# Mutating a minibinder against a cytochrome c domain

A glutamine on a target helix sits in the middle of this binding site, with an arginine beside it and lysine, alanine and leucine side chains nearby. The target is a cytochrome c domain-containing protein from Hyphomicrobiales, and its partner is a 94-residue minibinder.

Target sequence: MRIKAVFASLALGSALVAGSAAMAAEGPYTQAQLDKGKSEYNGACRQCHAKEGAGALGPALKGDAFLKVFGGKPVAELRDYIHTNMPQNAPGSLTEDQLNVLTAYILSLNGFTPGQTEMSADSAKGAQLTP

Starting binder: DLEREFLPAVRDYLDLERRAKAGREDPEVIAREARALLRKMEELERKIAAAQAAGEPSGNSPYSTTPADYEEDARFFLGFLRKHMGDLRAYLAR

In silico complex, binder last:
Amino acid sequence: MRIKAVFASLALGSALVAGSAAMAAEGPYTQAQLDKGKSEYNGACRQCHAKEGAGALGPALKGDAFLKVFGGKPVAELRDYIHTNMPQNAPGSLTEDQLNVLTAYILSLNGFTPGQTEMSADSAKGAQLTP
Amino acid sequence: DLEREFLPAVRDYLDLERRAKAGREDPEVIAREARALLRKMEELERKIAAAQAAGEPSGNSPYSTTPADYEEDARFFLGFLRKHMGDLRAYLAR
């Protein structure tokens, strides 16, 4: 009685790297902060930085030039820069809430998504601007 | 496109506001510039309001591709212009 189990199983050497859904970077901000941030941006920032932070009178708030300055640094560095320097006609005039929601919006322009952590001075220190 | 006229008007307004607030220049120089800027803003406001009524784009932004985007843009431009035309008129009435 001859049993020839002959065939090389094609091992589906499935290195299915099935986990290749690029994980969007979760930002330290909520959806509510993002929505309010878009509204605040359009009210106070868009006249200089243009729609969607594209840049005009002020620099772009997204893309390579922006990330060259702020990328790989604590989110707090961006948040503190906005507080100290913006808007140029009234530096330091933004409230804590405005800083939080505007920072959230700018992060969202750079590949971050909302999460469960609220943006704050403290959470901004604990997060890296690495999209 | 009308956005090319809008951006210089923003710059000129913010510069004029800063200079007027500083109080270091001849008030007549500031008033002359305020009148010129007001006329520019009034013309631009009329053009953008007409584009809004027609459902047409006010600018050439890659981020403004739908009728809802055109309406949002017009509200932004008109909001800025109308507010600061009021400020210029108040200044000139002094």
């Amino acid at each position: 009685m001859r049993i020839k189990a002959v065939f090389a199983s094609l091992a589906l050497g499935s290195a299915l790297v099935a986990g290749s859904a690029a994980m969007a970077a979760e930002g330290p901000y909520t959806q509510a902060q993002l929505d309010k941030g878009k509204s605040e941006y359009n009210g106070a920032c868009r006249q200089c930085h243009a729609k969607e932070g594209a840049g005009a009178l002020g620099p772009a708030l997204k893309g390579d030039a922006f990330l060259k300055v702020f990328g790989g640094k604590p989110v707090a560095e961006l948040r503190d820069y906005i507080h100290t320097n913006m808007p140029q006609n009234a530096p330091g005039s933004l409230t804590e809430d405005q800083l939080n929601v505007l920072t959230a919006y700018i992060l969202s322009l750079n590949g971050f998504t909302p999460g469960q952590t609220e943006m704050s001075a403290d959470s901004a220190k604990g997060a890296q601007l690495t999209p | 496109d009308l956005e090319r006229e809008f951006l210089p008007a923003v710059r000129d307004y913010l510069d004029l506001e800063r200079r007027a607030k500083a109080g270091r220049e001849d008030p007549e120089v500031i008033a002359r510039e305020a009148r010129a800027l007001l006329r520019k803003m009034e013309e631009l406001e009329r053009k953008i309001a007409a584009a809004q009524a027609a459902g047409e784009p006010s600018g050439n932004s890659p981020y403004s591709t739908t009728p809802a985007d055109y309406e949002e843009d017009a509200r932004f431009f008109l909001g800025f212009l109308r507010k600061h035309m009021g400020d210029l008129r108040a200044y000139l009435a002094r």

Initially, the binder's helices 1 and 3 both meet that glutamine, target Gln47, while a binder loop lies against target Lys51 and Glu52. Nothing here is measured in a laboratory: all structures and effects on binding are computed. Each variant is made from, and compared with, the best design so far, called the baseline. Residues belong to the binder unless marked as the target's.

1. The variant p.Glu56Leu/p.Asn60Asp changes two loop residues that have no lasting contact with the target. Predicted affinity falls sharply, and the model finds no reliable bound arrangement. The contacts do not explain this loss, and the starting design remains the baseline.

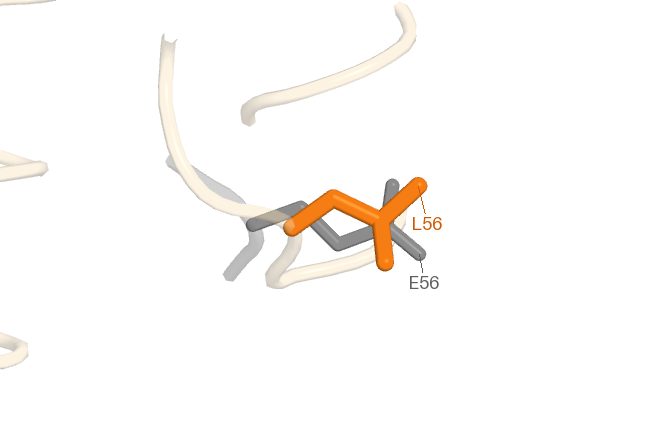
The p.Glu56Leu mutation is overlaid on the baseline pose, old side chain gray and new orange; target residues, blue in close-ups, are too distant to appear. Here and below, any dashes link polar atoms that lie close in one sampled model; some don't hold up in repeat predictions, and the text doesn't count them.

2. In helix 3, p.Glu72Tyr replaces a glutamate that hydrogen-bonds to target Asn42 and forms a salt bridge with target Lys51. Predicted binding is much weaker, with no dependable placement of the binder. A bulky, neutral ring is probably a poor substitute for a carboxylate beside positive charge.

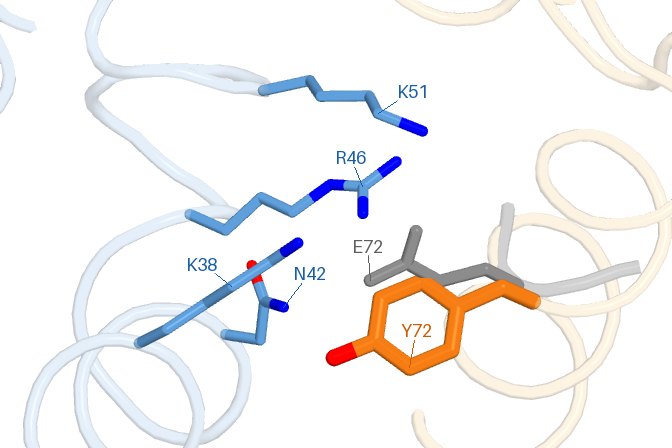
The p.Glu72Tyr mutation is overlaid on the baseline pose near target Lys38, Asn42, Arg46 and Lys51.

3. The pair p.Glu17Thr/p.Tyr63Trp alters helix 1, where Glu17 grazes target Asn89, and the loop, where Tyr63 rests on target Lys51 and Glu52 and hydrogen-bonds to target Lys62. By the model, this variant is far less likely to bind, and its position is uncertain. The larger indole may fit the loop poorly, but either mutation could be responsible.

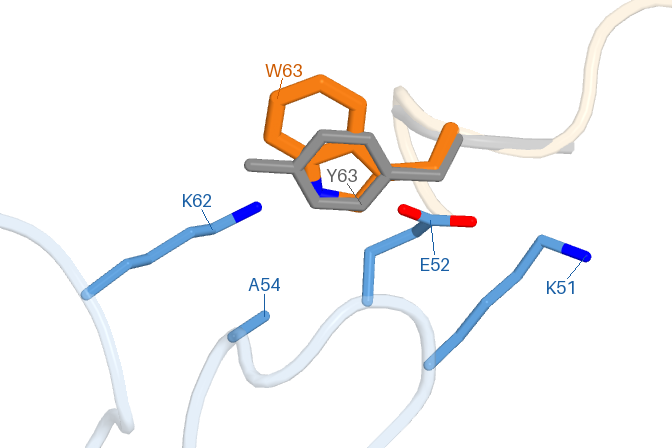
The p.Tyr63Trp mutation appears with target Lys51, Glu52, Ala54 and Lys62.

4. Both mutations in p.Phe80Trp/p.Gly86Ala lie in helix 3, where Phe80 leans on target Gln47 and Gly86 has no regular partner on the target. Predicted affinity increases, and this variant becomes the baseline. Trp80 still lies against target Gln47, Ala86 stays out of contact, and Phe76 now also reaches target Asn42. The broader ring may cover the glutamine better, and alanine may steady the helix; their contributions cannot be separated.

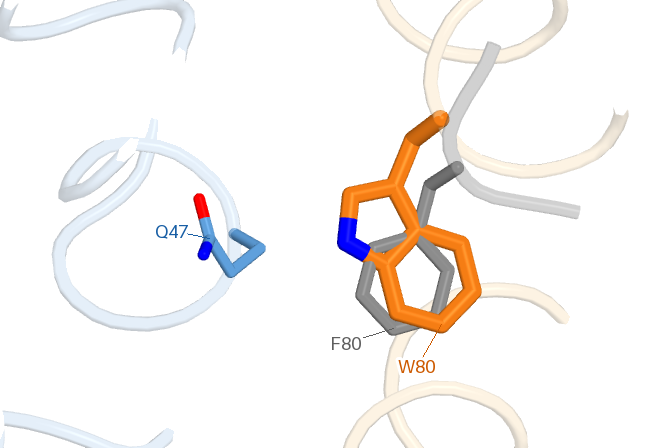
The p.Phe80Trp mutation is shown beside target Gln47.

5. With p.Val10Thr/p.Trp80His, two side chains become more polar. Val10 in helix 1 sits against target Gln47 and Leu57, and Trp80 against the same glutamine. Predicted binding is greatly reduced, and no convincing complex emerges. Losing nonpolar surface around the glutamine is a plausible cause.

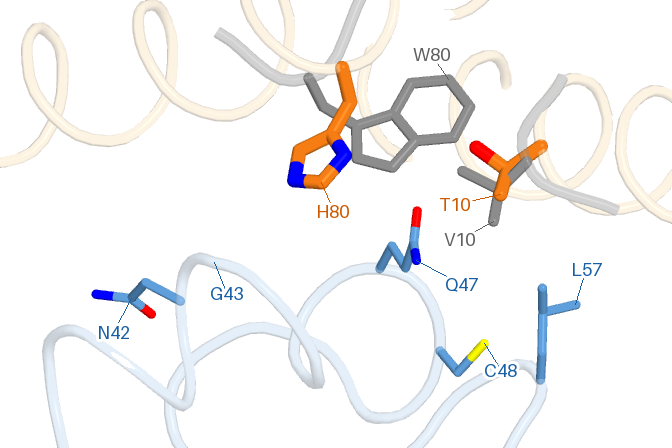
The mutations p.Val10Thr/p.Trp80His appear with target Asn42, Gly43, Gln47, Cys48 and Leu57.

6. The variant p.Ser64Leu/p.Asp69Asn changes a loop serine and a helix 3 aspartate, each only brushing target Lys51. Predicted affinity decreases steeply, leaving the binder without a trustworthy pose. Added hydrophobic bulk and lost negative charge may each make the surroundings less suitable for that lysine.

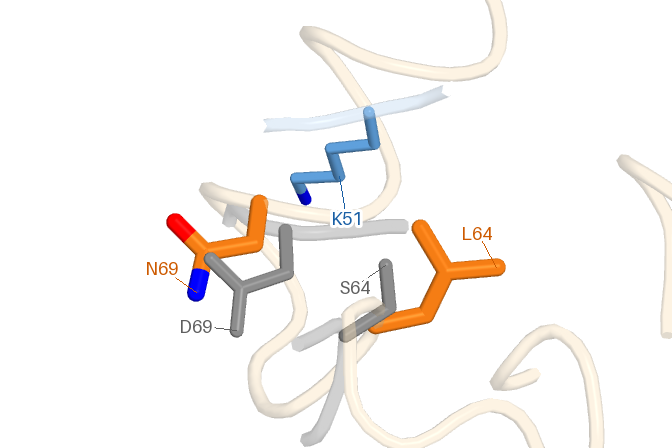
The mutations p.Ser64Leu/p.Asp69Asn are shown with target Lys51.

7. Two aromatic residues change in p.Tyr63Phe/p.Phe76Trp. Tyr63 lies on target Lys51 and Glu52 and hydrogen-bonds to target Lys62, while Phe76 in helix 3 covers target Asn42, Arg46 and Gln47. Predicted binding is stronger, and both mutations enter the baseline. Phe63 rests on target Ala54 and Lys62. Trp76 stays against target Arg46 and Gln47 and hydrogen-bonds to the backbone of target Asn42. Nearby, Trp80 gains a hydrogen bond to target Gln47, and Glu72 trades a salt bridge with target Lys38 for one with target Arg46. The indole NH, a donor that phenylalanine lacks, may contribute, though neither mutation is tested alone.

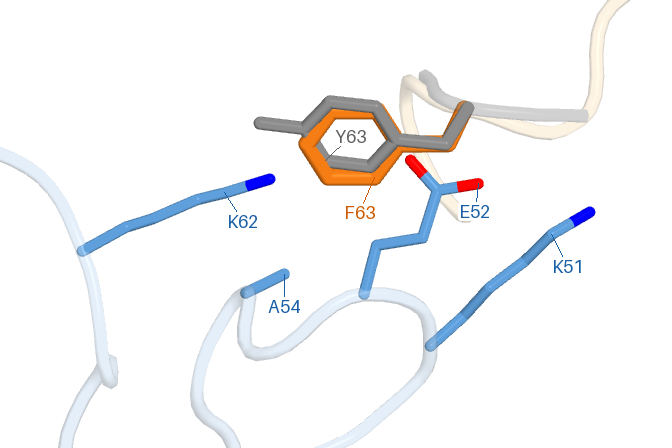
The p.Tyr63Phe mutation appears with target Lys51, Glu52, Ala54 and Lys62.

8. The pair p.Trp76Phe/p.Trp80Gln replaces the tryptophans that hydrogen-bond to the target's Asn42 backbone and Gln47, respectively. Predicted affinity falls a long way. Phe76 contacts target Asn42, Arg46 and Gln47 without the hydrogen bond, and Gln80 merely skims the surface. Glu72 switches from target Arg46 back to target Lys38. Phe6 and His84 pick up contacts with target Gln47, apparently too little to make up for the indoles.

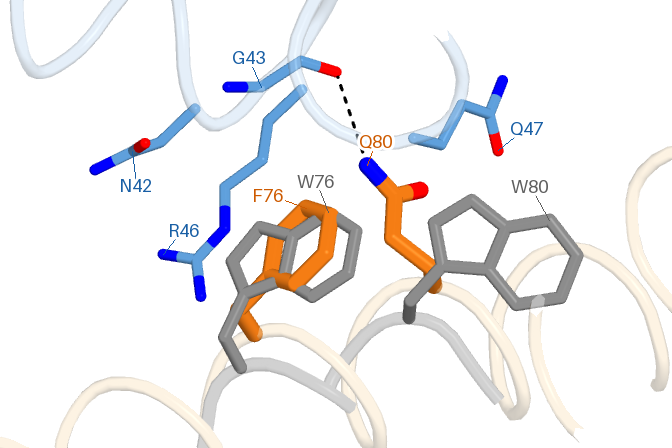
The mutations p.Trp76Phe/p.Trp80Gln are drawn with target Asn42, Gly43, Arg46 and Gln47.

9. In p.Glu17Gln/p.Trp76Asp, the outgoing glutamate hydrogen-bonds to target Asn89, and the outgoing tryptophan engages target Asn42, Arg46 and Gln47. The model rates binding far less likely and cannot settle on a pose. Although aspartate could in principle pair with the arginine, it probably cannot replace a broad ring; the change at position 17 may also matter.

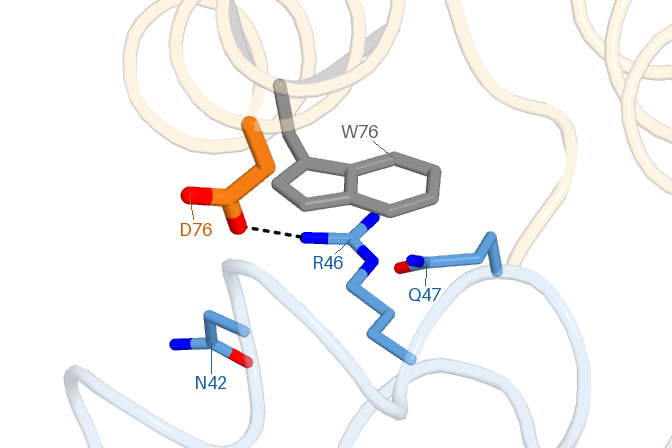
The p.Trp76Asp mutation appears with target Asn42, Arg46 and Gln47.

10. The variant p.Glu72Ser/p.Trp80Gly shrinks two helix 3 residues: Glu72, salt-bridged to target Arg46 and Lys51, and Trp80, which covers and hydrogen-bonds to target Gln47. Predicted binding is far weaker, and the complex is poorly defined. Lost charge pairing, lost ring surface and glycine's tendency to loosen helices could all contribute.

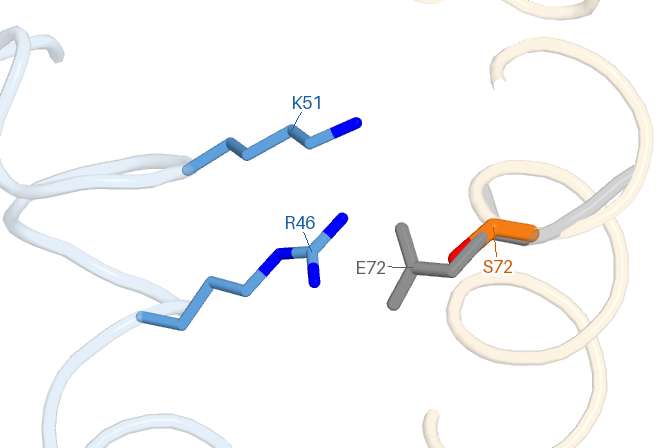
The p.Glu72Ser mutation is overlaid on the baseline pose beside target Arg46 and Lys51.

11. With p.Trp76Phe/p.Trp80Glu, both indoles lying against target Gln47 are exchanged. A large decrease in predicted affinity follows, with no reliable structure to inspect. Neither phenylalanine nor a charged glutamate can donate a hydrogen bond from its side chain, and both are smaller than tryptophan, which may explain the loss.

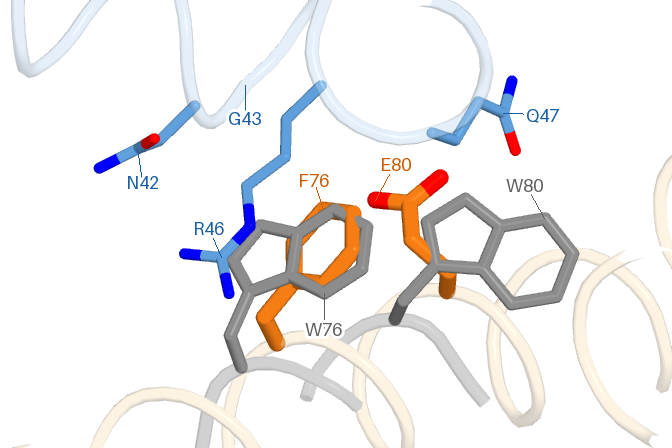
The mutations p.Trp76Phe/p.Trp80Glu are shown with target Asn42, Gly43, Arg46 and Gln47.

12. In helix 1, p.Leu7Pro/p.Leu14Ser replaces Leu7, which nestles against target Ala56 and Leu57, and Leu14, which lightly meets target Gln47, Cys48 and Asn89. Predicted binding is severely reduced, and the binder's placement is unresolved. Proline may distort the helix, and both mutations take away hydrophobic surface.

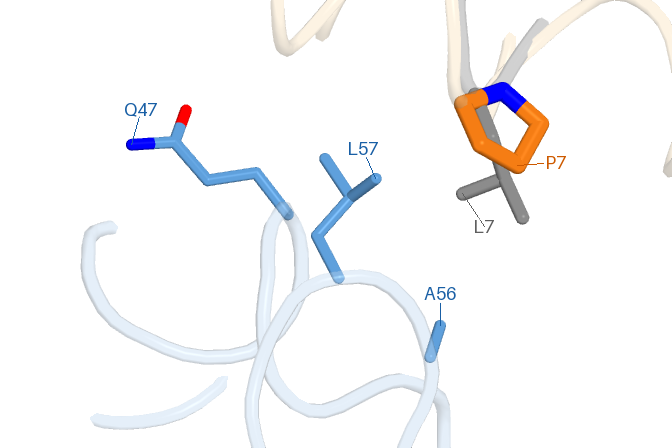
The p.Leu7Pro mutation is overlaid on the baseline pose near target Gln47, Ala56 and Leu57.

13. The pair p.Phe63Met/p.Trp76His changes the loop ring on target Ala54 and Lys62 and the helix 3 ring on target Asn42, Arg46 and Gln47. Predicted affinity falls heavily, without a credible bound pose. Histidine can donate a hydrogen bond but offers less surface, and methionine is more flexible than phenylalanine, so either might loosen the fit.

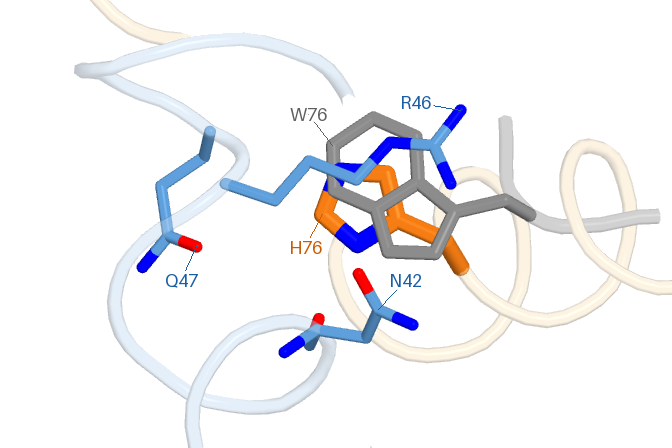
The p.Trp76His mutation is drawn with target Asn42, Arg46 and Gln47.

14. The variant p.Glu17Gln/p.Trp76Phe alters the residues that hydrogen-bond to target Asn89 and to the backbone of target Asn42. Predicted binding is much weaker. Gln17 makes no lasting contact, while Phe76 stays on target Arg46 and Gln47 without the backbone bond. Phe63 gains contact with target Lys51, and Leu7 slips off target Leu57. Either missing hydrogen bond could account for the decline.

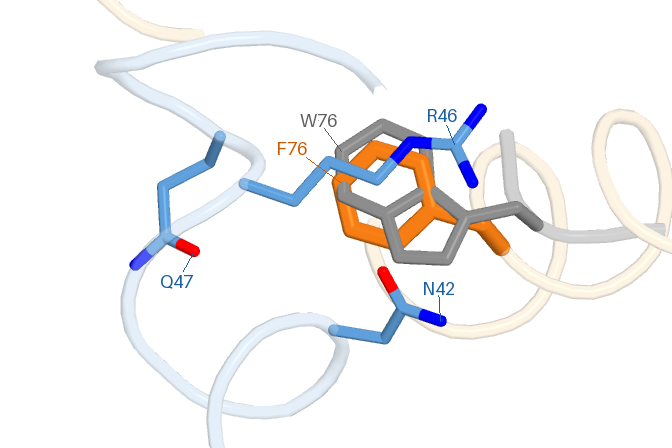
The p.Trp76Phe mutation appears with target Asn42, Arg46 and Gln47.

15. The single mutation p.Leu7Tyr replaces the helix 1 leucine lying on target Ala56 and Leu57. Predicted affinity rises, and Tyr7 joins the baseline. It keeps those partners and also reaches target Gln47 and Ala50. The longer, flat side chain seems to span the gap between the target's nonpolar loop residues and its central glutamine.

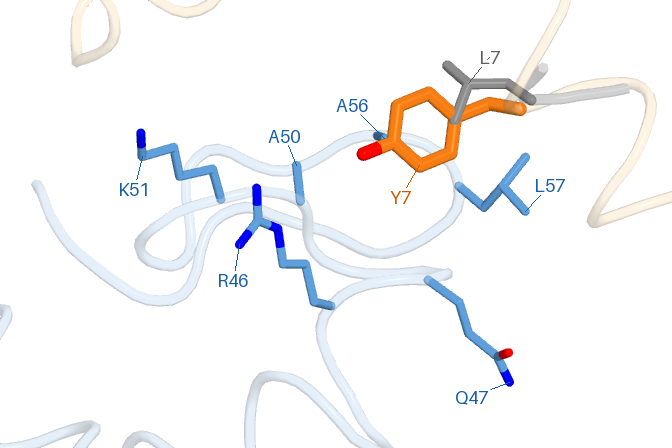
The p.Leu7Tyr mutation is shown with target Arg46, Gln47, Ala50, Lys51, Ala56 and Leu57.

16. With p.Tyr7Phe, the ring touching target Gln47, Ala50, Ala56 and Leu57 has its hydroxyl removed. Predicted binding is essentially unchanged, so the baseline keeps Tyr7. Phe7 meets the same residues, suggesting that the ring supplies the benefit and the hydroxyl adds little.

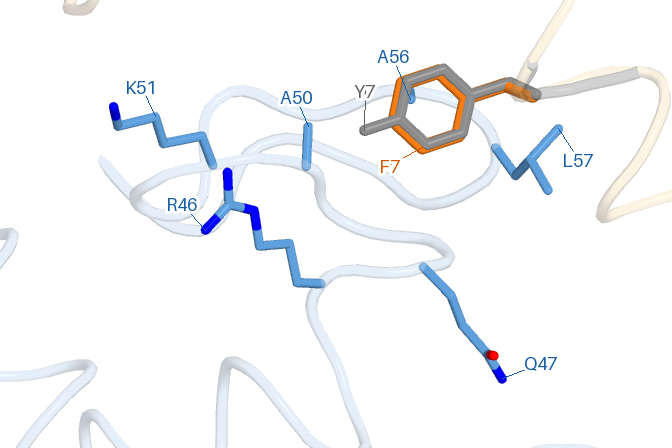
The p.Tyr7Phe mutation is shown with target Arg46, Gln47, Ala50, Lys51, Ala56 and Leu57.

17. The mutation p.Glu72Lys reverses the charge of the helix 3 residue paired with target Arg46 and Lys51. Predicted affinity decreases, and Glu72 is retained. Lys72 holds no steady contact with the target, probably because like charges repel. The penalty is milder than for tyrosine, perhaps because lysine can bend away or because this baseline has more support elsewhere.

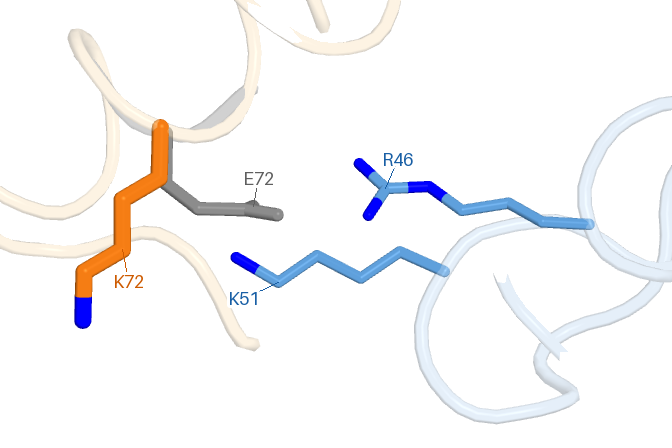
The p.Glu72Lys mutation appears beside target Arg46 and Lys51.

The best design overall is variant 15, which carries p.Leu7Tyr/p.Tyr63Phe/p.Phe76Trp/p.Phe80Trp/p.Gly86Ala. Its predicted binding is far stronger than that of the starting design, and its interface is modelled with confidence.

Final binder: DLEREFYPAVRDYLDLERRAKAGREDPEVIAREARALLRKMEELERKIAAAQAAGEPSGNSPFSTTPADYEEDARWFLGWLRKHMADLRAYLAR

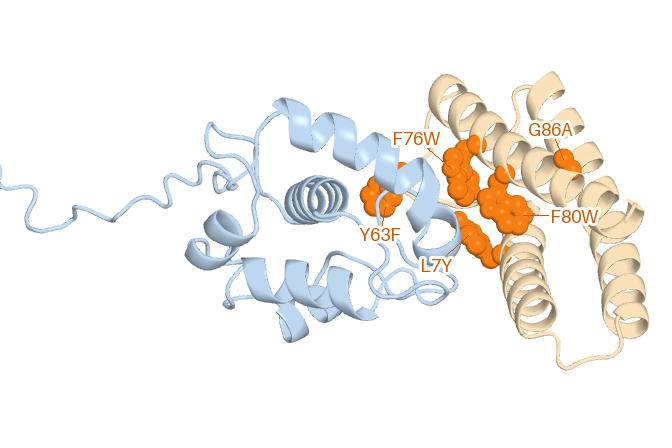
The final complex shows the target in pale blue and the binder in pale orange, with side chains that differ from the start as orange spheres.

For this target, the predictions favor large aromatic side chains around target Gln47. Position 7 does about equally well with tyrosine or phenylalanine, while Val10 and Arg11 lie against target Leu57. Tryptophan is favored at positions 76 and 80, where it offers a broad ring and hydrogen bonds to the target's Asn42 backbone and Gln47, respectively. Phenylalanine suits loop position 63, although the evidence for these last three positions comes from paired mutations.

The predictions also favor negative charge facing target Arg46 and Lys51, supplied by Glu72 and the untested Asp73, with the small, polar Ser64 hydrogen-bonding to the same lysine. They argue against a positive or bulky neutral residue at 72 and, less directly, against smaller side chains at 76 and 80 or proline and glycine at helical contact positions.